Nanobody mutations at a helix and strand surface of RuvC

The target is the crossover junction endodeoxyribonuclease RuvC from an unclassified Candidatus Omnitrophota organism, possibly a single domain of it. RuvC enzymes cut Holliday junctions during DNA recombination.

Target sequence: MKILGVDPGTRKTGVGLIETQGSGYQLVYSGIIQNPANRPIAERLQTIYRALSDIIDQLKPDILALEDIFYGKDFRAMVRIGEARACAMLAASGKSVPVVEYAPAQVKQAVSGNGQASKLQVQQMIKTLLHLKTLPQSDSSDALAVAICHGHRSRFGRLQEAGIQTYGKKTIFSVKKNKKGWDLVSLSQRQAR

Starting nanobody (VHH, 123 residues): QVQLQESGGGLVQAGGSLRLTCALSERTDSNISLGWFRQPPGKEREFVASLHWALRTTHYTDSVKGRFTISRDNAENTLYLQMNSLKTEDTAVYYCAASNSVAYDYEDAAKYWGQGTQVTVSS

Structure prediction before any mutation:
Amino acid sequence: MKILGVDPGTRKTGVGLIETQGSGYQLVYSGIIQNPANRPIAERLQTIYRALSDIIDQLKPDILALEDIFYGKDFRAMVRIGEARACAMLAASGKSVPVVEYAPAQVKQAVSGNGQASKLQVQQMIKTLLHLKTLPQSDSSDALAVAICHGHRSRFGRLQEAGIQTYGKKTIFSVKKNKKGWDLVSLSQRQAR
Amino acid sequence: QVQLQESGGGLVQAGGSLRLTCALSERTDSNISLGWFRQPPGKEREFVASLHWALRTTHYTDSVKGRFTISRDNAENTLYLQMNSLKTEDTAVYYCAASNSVAYDYEDAAKYWGQGTQVTVSS
Repeated sequence: MKILGVDPGTRKTGVGLIETQGSGYQLVYSGIIQNPANRPIAERLQTIYRALSDIIDQLKPDILALEDIFYGKDFRAMVRIGEARACAMLAASGKSVPVVEYAPAQVKQAVSGNGQASKLQVQQMIKTLLHLKTLPQSDSSDALAVAICHGHRSRFGRLQEAGIQTYGKKTIFSVKKNKKGWDLVSLSQRQAR
Repeated sequence: QVQLQESGGGLVQAGGSLRLTCALSERTDSNISLGWFRQPPGKEREFVASLHWALRTTHYTDSVKGRFTISRDNAENTLYLQMNSLKTEDTAVYYCAASNSVAYDYEDAAKYWGQGTQVTVSS
């Protein structure tokens, strides 16, 4: 599964694409969409939208992950983040790529095990989880963090939703949702581990 | 550090063609954009064209659309600018530049610059 994380901003938008590989992840792409300070906002948004659309067309993510808006004191910054987020949502929706959102504390908890983790602690965990030789660039690290968050939570959500466990000689049945409704999943003949 | 070396500049008549080459000193990673800028006589340096190495997406300033083509050769680690239907207004020093931005169309995003190559278009 390819997960495109986006960290929106009208001056800088971070991009991080990871691919799930077994129980781990691999970095596929990371980058930044930059706009000059004096570019009118409408042109900045067009640039962000075009660049994200190009990334989606070339790299074919299965899902786009965003950090949810966190209430800050700087209202103007929040508006600009919202505008850049809309570009990401429109680019993904126009290409039939689903969008998921996570709270900032969820992202930090998923990546580092600590919802109050520092920026550096998150960067250090990204380096480890993606097998990087150096710390990720700070401008793209938040995008990678939200992608990893989705990777972790989709795996844990699948296990919890399926309710699959192996105990002794127990057989466990679970019910899974799919796009056509409910399926009964039988784990017949599973022995204890 | 990436080093950039331009070549292919020269004197050409209006309506003619030139191909500029930018050789990169190291293998380009997947998250870099390369671009061409030009400085006309007595004017500020301006954006011409850019290409994202991995995504192969391109952008052009309006005055060169349809006349100039930016491209790359991954095996030769080389960026090209094919300039057709040249006009006297295209006379400038042409620079190759590199940025870590996906969309690269302004000078201040550049991290590395070449030395420049002179293009002179005579009437």

The site on the target comprises strand residues V15 and Y29 through Q34, loop residues N35, P36 and R39, and a helical face bearing T47, R50, A51, D54, I55, Q58 and L59. Numbering is sequential along each chain and follows no antibody scheme.

Nothing here is measured: the structures are computed, and each binding change reflects how a prediction model rates that variant's interface. Every design is made from and compared with the baseline, the best design up to that point. Mutations are always in the nanobody.

Design 1. N100D, in CDR3, is predicted to bind better. The asparagine only grazes target I32 and Q34, and so does the aspartate. The mutation adds a negative charge at nearly constant size, but the contacts do not explain the gain. D100 enters the baseline.

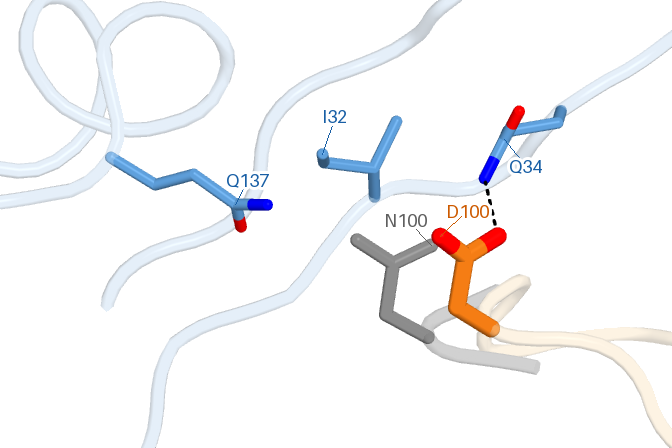
N100D near target I32, Q34 and Q137, with the old side chain gray, the new one orange and target residues blue. Each close-up shows one of several predicted models, with close polar atoms joined by dashes; some don't hold up in repeat predictions, and the text doesn't count them.

Design 2. S101K, next along CDR3, is predicted to weaken binding. The serine lies against target Q34 and hydrogen bonds to its backbone, whereas the lysine variant cannot be placed reliably. A long, charged side chain probably does not fit so close to the strand. S101 stays.

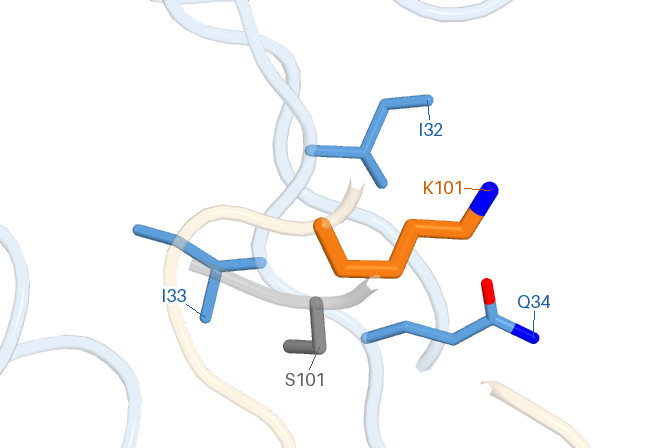
S101K beside target I32, I33 and Q34.

Design 3. A109L, in CDR3, gives a predicted gain. Alanine makes no lasting contact, while leucine reaches target Q34 and P36, plausibly covering exposed surface there. Nearby, nanobody Y106 gains a hydrogen bond to target T47, and the salt bridge to target R39 passes from nanobody D105 to D108. L109 is carried forward.

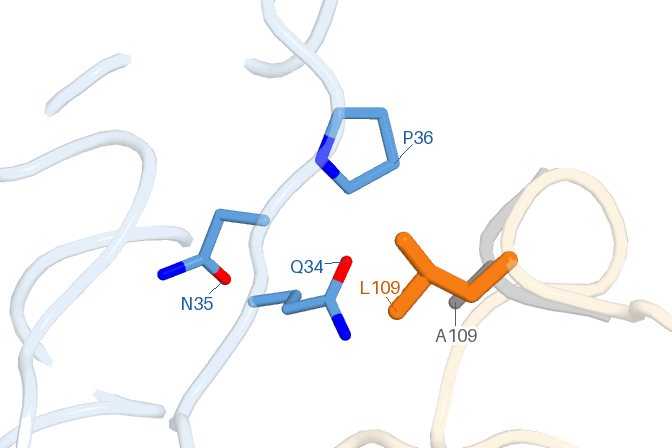
A109L with target Q34, N35 and P36.

Design 4. T57L, in CDR2, is predicted to bind far more weakly. Threonine rests against D54 and Q58 on the target helix, and with leucine the model finds no dependable binding arrangement. A larger, wholly nonpolar side chain may be a poor match for these polar neighbors. T57 is retained.

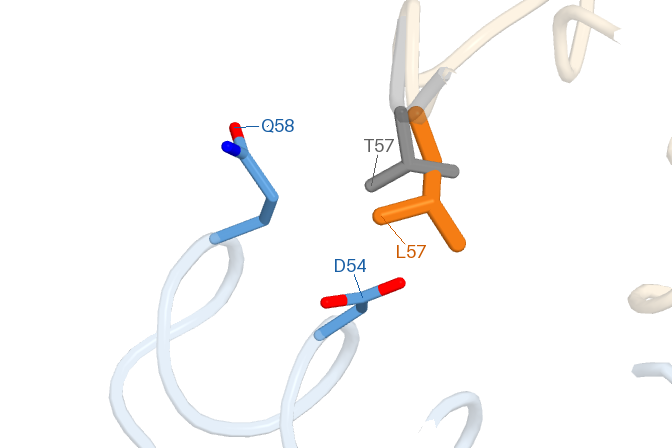
T57L near target D54 and Q58, with the variant laid onto the earlier design's pose.

Design 5. L55F, also in CDR2, brings a large predicted loss. Leucine makes hydrophobic contact with target Y29 and L59, bridging strand and helix. The phenylalanine variant has an uncertain pose, so crowding by the rigid ring is only a possible cause. The baseline keeps L55.

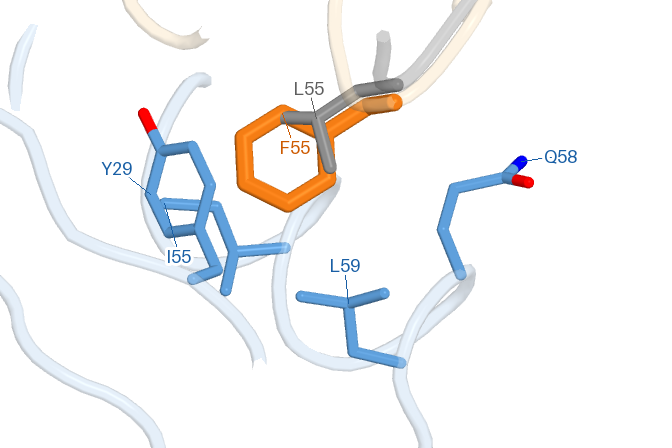
L55F among target Y29, I55, Q58 and L59.

Design 6. N31K/D108Y, in CDR1 and CDR3, is predicted to bind much worse. Nanobody N31 hydrogen bonds to the backbone of target S30, and lysine still hydrogen bonds to that residue and lies against it. Tyrosine at 108 gives up the aspartate's contact with target P36 and salt bridge to target R39. Nanobody D105 picks up that bridge, while Y106 loses its bond to target T47. The loss cannot be assigned to either mutation alone, and neither is kept.

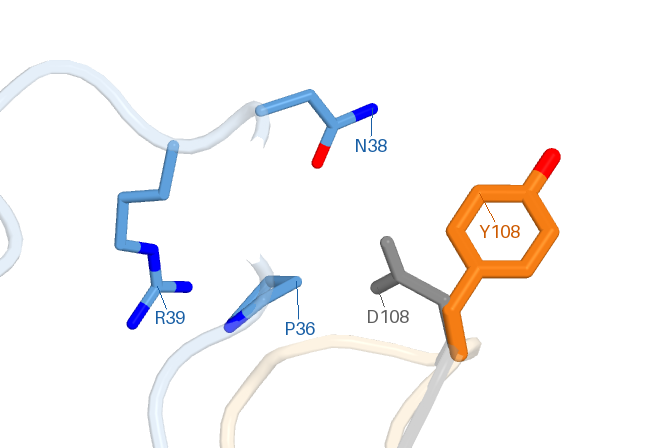
The D108Y mutation near target P36, N38 and R39.

Design 7. With Y106S, in CDR3, the nanobody is predicted to bind more tightly. Tyrosine touches target P36 and R39 and hydrogen bonds to target T47; serine keeps only the P36 contact. The bridge to target R39 returns from nanobody D108 to D105, and nanobody V102 leaves target Y29. Despite the lost contacts, the smaller residue may let the loop settle more favorably. S106 joins the baseline.

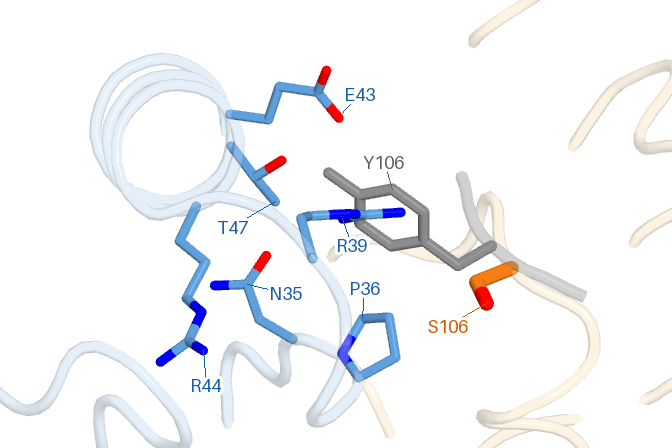
Y106S with target N35, P36, R39, E43, R44 and T47.

Design 8. A103S, in CDR3, leaves predicted binding about the same. Alanine brushes target Q34, T47, R50 and A51, and serine adds a hydrogen bond to R50. That bond may only repay the cost of taking a hydroxyl out of water. A103 stays.

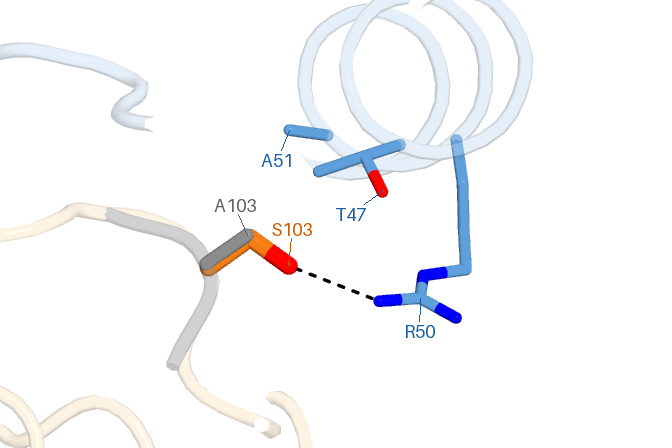
A103S beside target T47, R50 and A51.

Design 9. T57K is predicted to bind worse. Lysine keeps threonine's contact with target D54, without forming a salt bridge, and drops the one with target Q58. Target R50 also loses its contact with nanobody H59 and a salt bridge that the baseline makes through D105. A complementary charge nearby is apparently not enough, and the mutation is discarded.

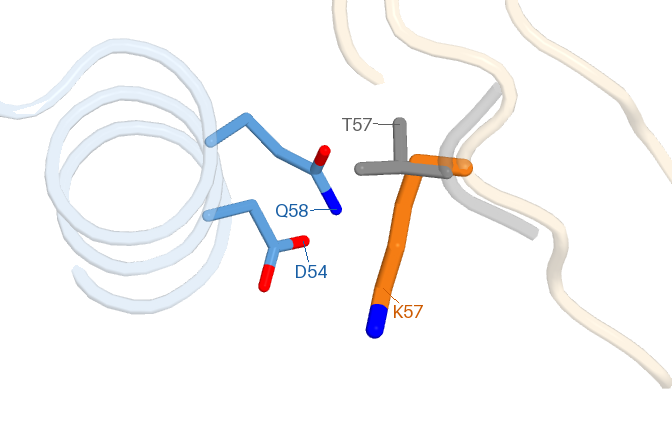
T57K next to target D54 and Q58.

Design 10. T57W is a predicted loss. Tryptophan also touches target D54 but not Q58. Nanobody N31 loses its hydrogen bond to the target S30 backbone, and D105 its bridge to target R50. Leucine, lysine and tryptophan differ in chemistry but are all larger than threonine, suggesting limited room here. T57 remains.

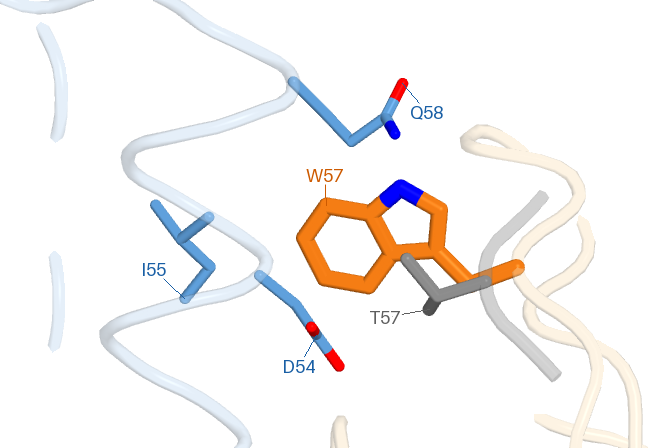
T57W with target D54, I55 and Q58.

Design 11. S106F is predicted to weaken binding sharply. Serine sits against target P36, while the phenylalanine variant has no trustworthy placement. Both aromatic residues tried here fare worse than serine, which points to a preference for a small polar group. Tyrosine does hold a pose, perhaps helped by its hydroxyl. S106 is retained.

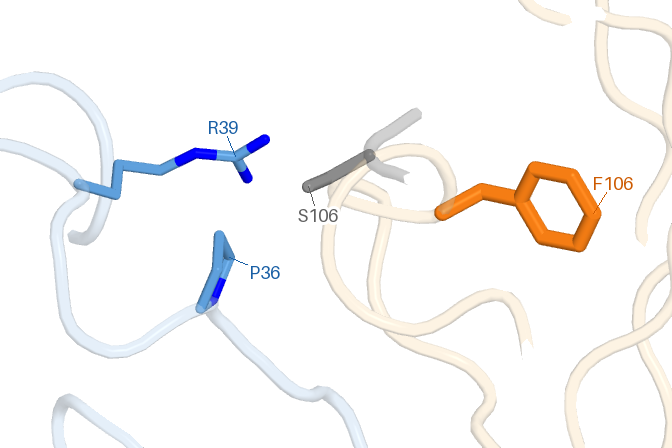
S106F near target P36 and R39, with the variant superimposed on the earlier design's pose.

Design 12. L109F is predicted to bind more weakly. The ring keeps leucine's contacts with target Q34 and P36 and adds N35. Touching more of the loop does not help, possibly because a flat ring matches its shape less well than a branched chain. L109 stays.

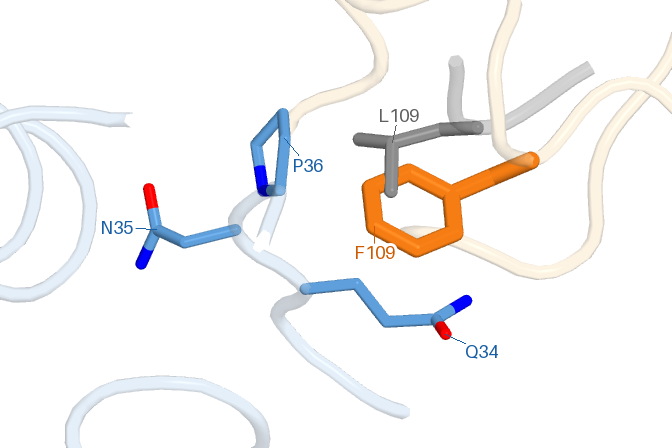
L109F against target Q34, N35 and P36.

Design 13. For V102F, in CDR3, predicted binding is essentially unchanged. Valine lies against target G31, I32, I33 and I55, while phenylalanine shifts toward the helix, touching target A51, D54 and I55. Both keep a backbone-to-backbone hydrogen bond with target I32. Helix contact seems to offset the lost strand contact, and the baseline keeps V102.

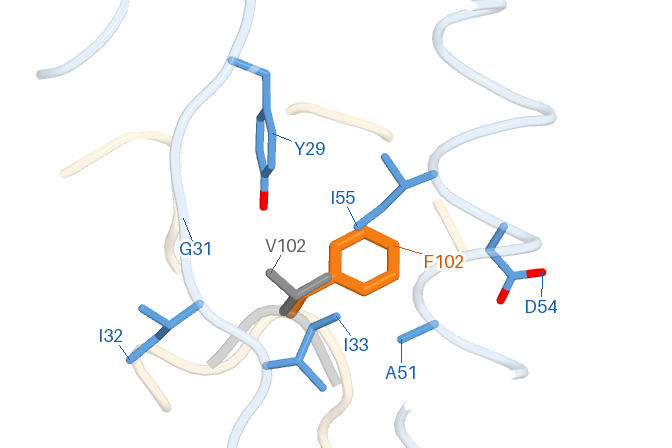
V102F among target Y29, G31, I32, I33, A51, D54 and I55.

Design 14. L109Y produces a large predicted loss. Tyrosine retains leucine's contacts with target Q34 and P36, and it also touches N35 and hydrogen bonds to that residue's backbone. As with phenylalanine, ring shape may be the problem, though the contacts do not explain the size of the drop. The mutation is not kept.

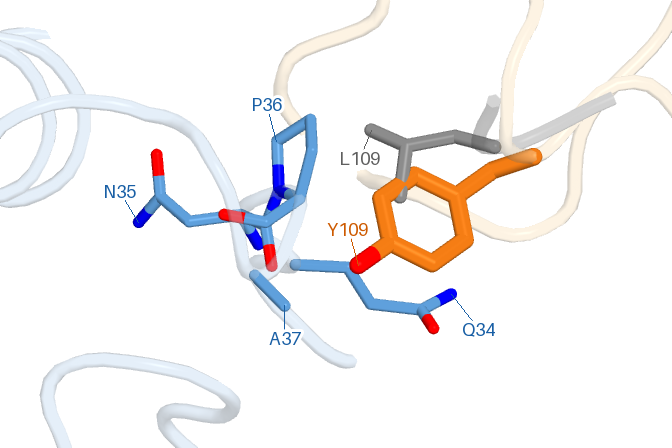
L109Y with target Q34, N35, P36 and A37.

Design 15. L55F, now on the baseline containing S106, is predicted to bind worse. This time the ring can be placed, keeping leucine's contacts with target Y29 and L59 and adding Q58. However, nanobody D105 loses its bridge to target R50, so the extra bulk may shift the wider interface. Leucine is favored in both backgrounds and stays.

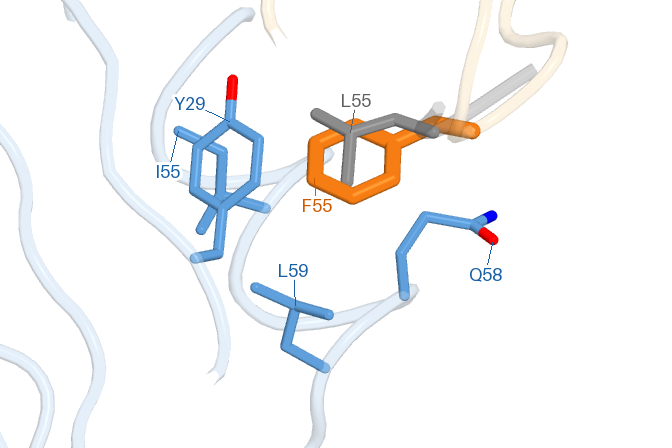
L55F beside target Y29, I55, Q58 and L59.

Design 16. H52N, in CDR2, is predicted to strengthen binding. Histidine both lies against target Y29 and hydrogen bonds to it, whereas asparagine keeps only the bond. Nanobody A54 and V102 now touch Y29, suggesting that the smaller amide lets its neighbors close around the ring. N52 is carried forward.

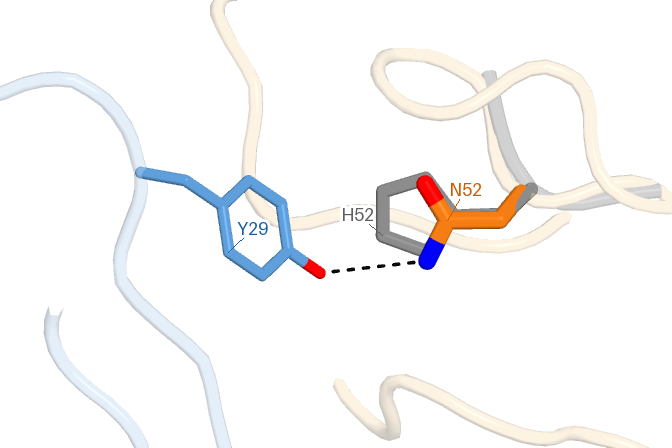
H52N next to target Y29.

Design 17. S30D/Y104F, in CDR1 and CDR3, is predicted to bind better. Nanobody S30 only skims target Y29, and the aspartate has no persistent target contact. Neither does tyrosine or phenylalanine at 104. Loop shape or overall charge could matter, but the contacts offer no explanation and neither mutation is tested alone. Both enter the baseline.

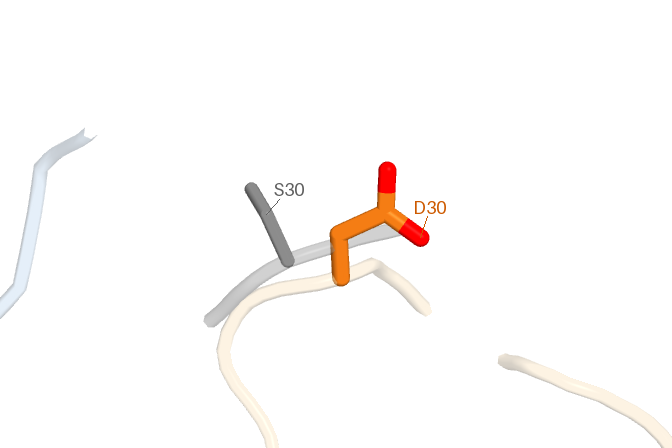
The S30D mutation, with no target residue close enough to be drawn.

Design 18. L109N gives a predicted loss. Asparagine trades leucine's close contact with target Q34 and P36 for a hydrogen bond to the Q34 backbone. Although similar in size, the amide probably cannot replace the nonpolar cover over the proline. L109 is retained.

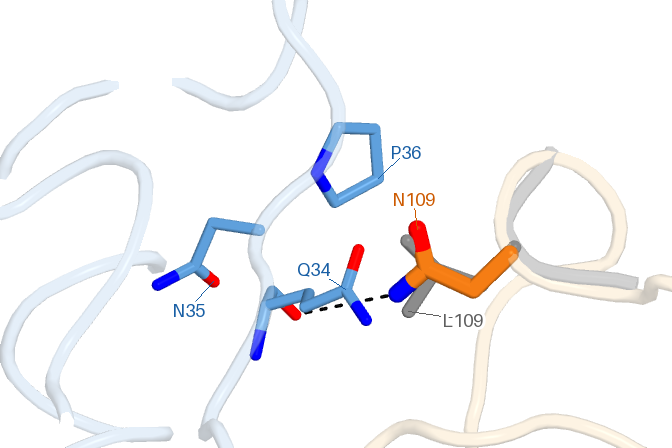
L109N near target Q34, N35 and P36.

The overall best is design 17, which carries S30D/H52N/N100D/Y104F/Y106S/A109L. It is predicted to bind far better than the starting nanobody, and its interface is modelled with confidence.

Final sequence: QVQLQESGGGLVQAGGSLRLTCALSERTDDNISLGWFRQPPGKEREFVASLNWALRTTHYTDSVKGRFTISRDNAENTLYLQMNSLKTEDTAVYYCAASDSVAFDSEDLAKYWGQGTQVTVSS

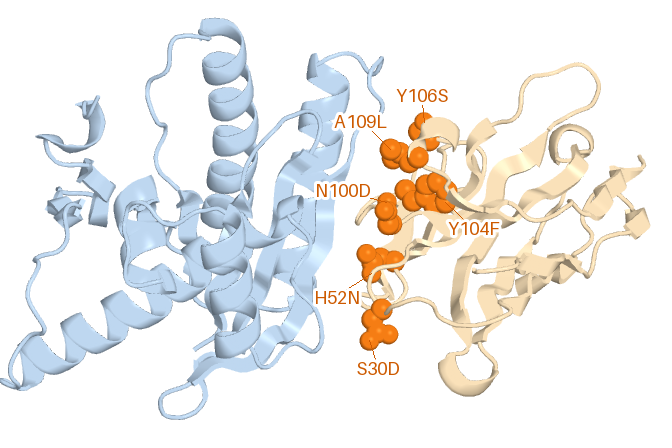
The whole final complex, with the target pale blue, the nanobody pale orange and side chains that differ from the start shown as orange spheres.

The predictions favor a binder that fits closely along the target strand. In CDR3, a hydrophobic residue at 102, valine or phenylalanine, accompanies a backbone bond to target I32. Small S101 bonds to the target Q34 backbone, and D100 also bonds to Q34 in the final model. CDR1 holds the target S30 backbone through N31. Around target P36, the preferred residues are serine at 106 and leucine at 109, with D108 alongside, while acidic D105 pairs with target R39 and R50.

In CDR2, the predictions favor a compact hydrogen bonding residue, N52, at target Y29, with A54 beside it and aliphatic L55 spanning target Y29 and L59. Short T57 suits target D54 and Q58, and H59 rests against target R50. D30 and F104 are supported only as a pair.

The predictions disfavor aromatic rings at nanobody positions 55, 106 and 109, larger side chains at 57, lysine at 101 and asparagine in place of L109. On this surface, a well-matched size and shape appear to count for more than an extra contact or hydrogen bond.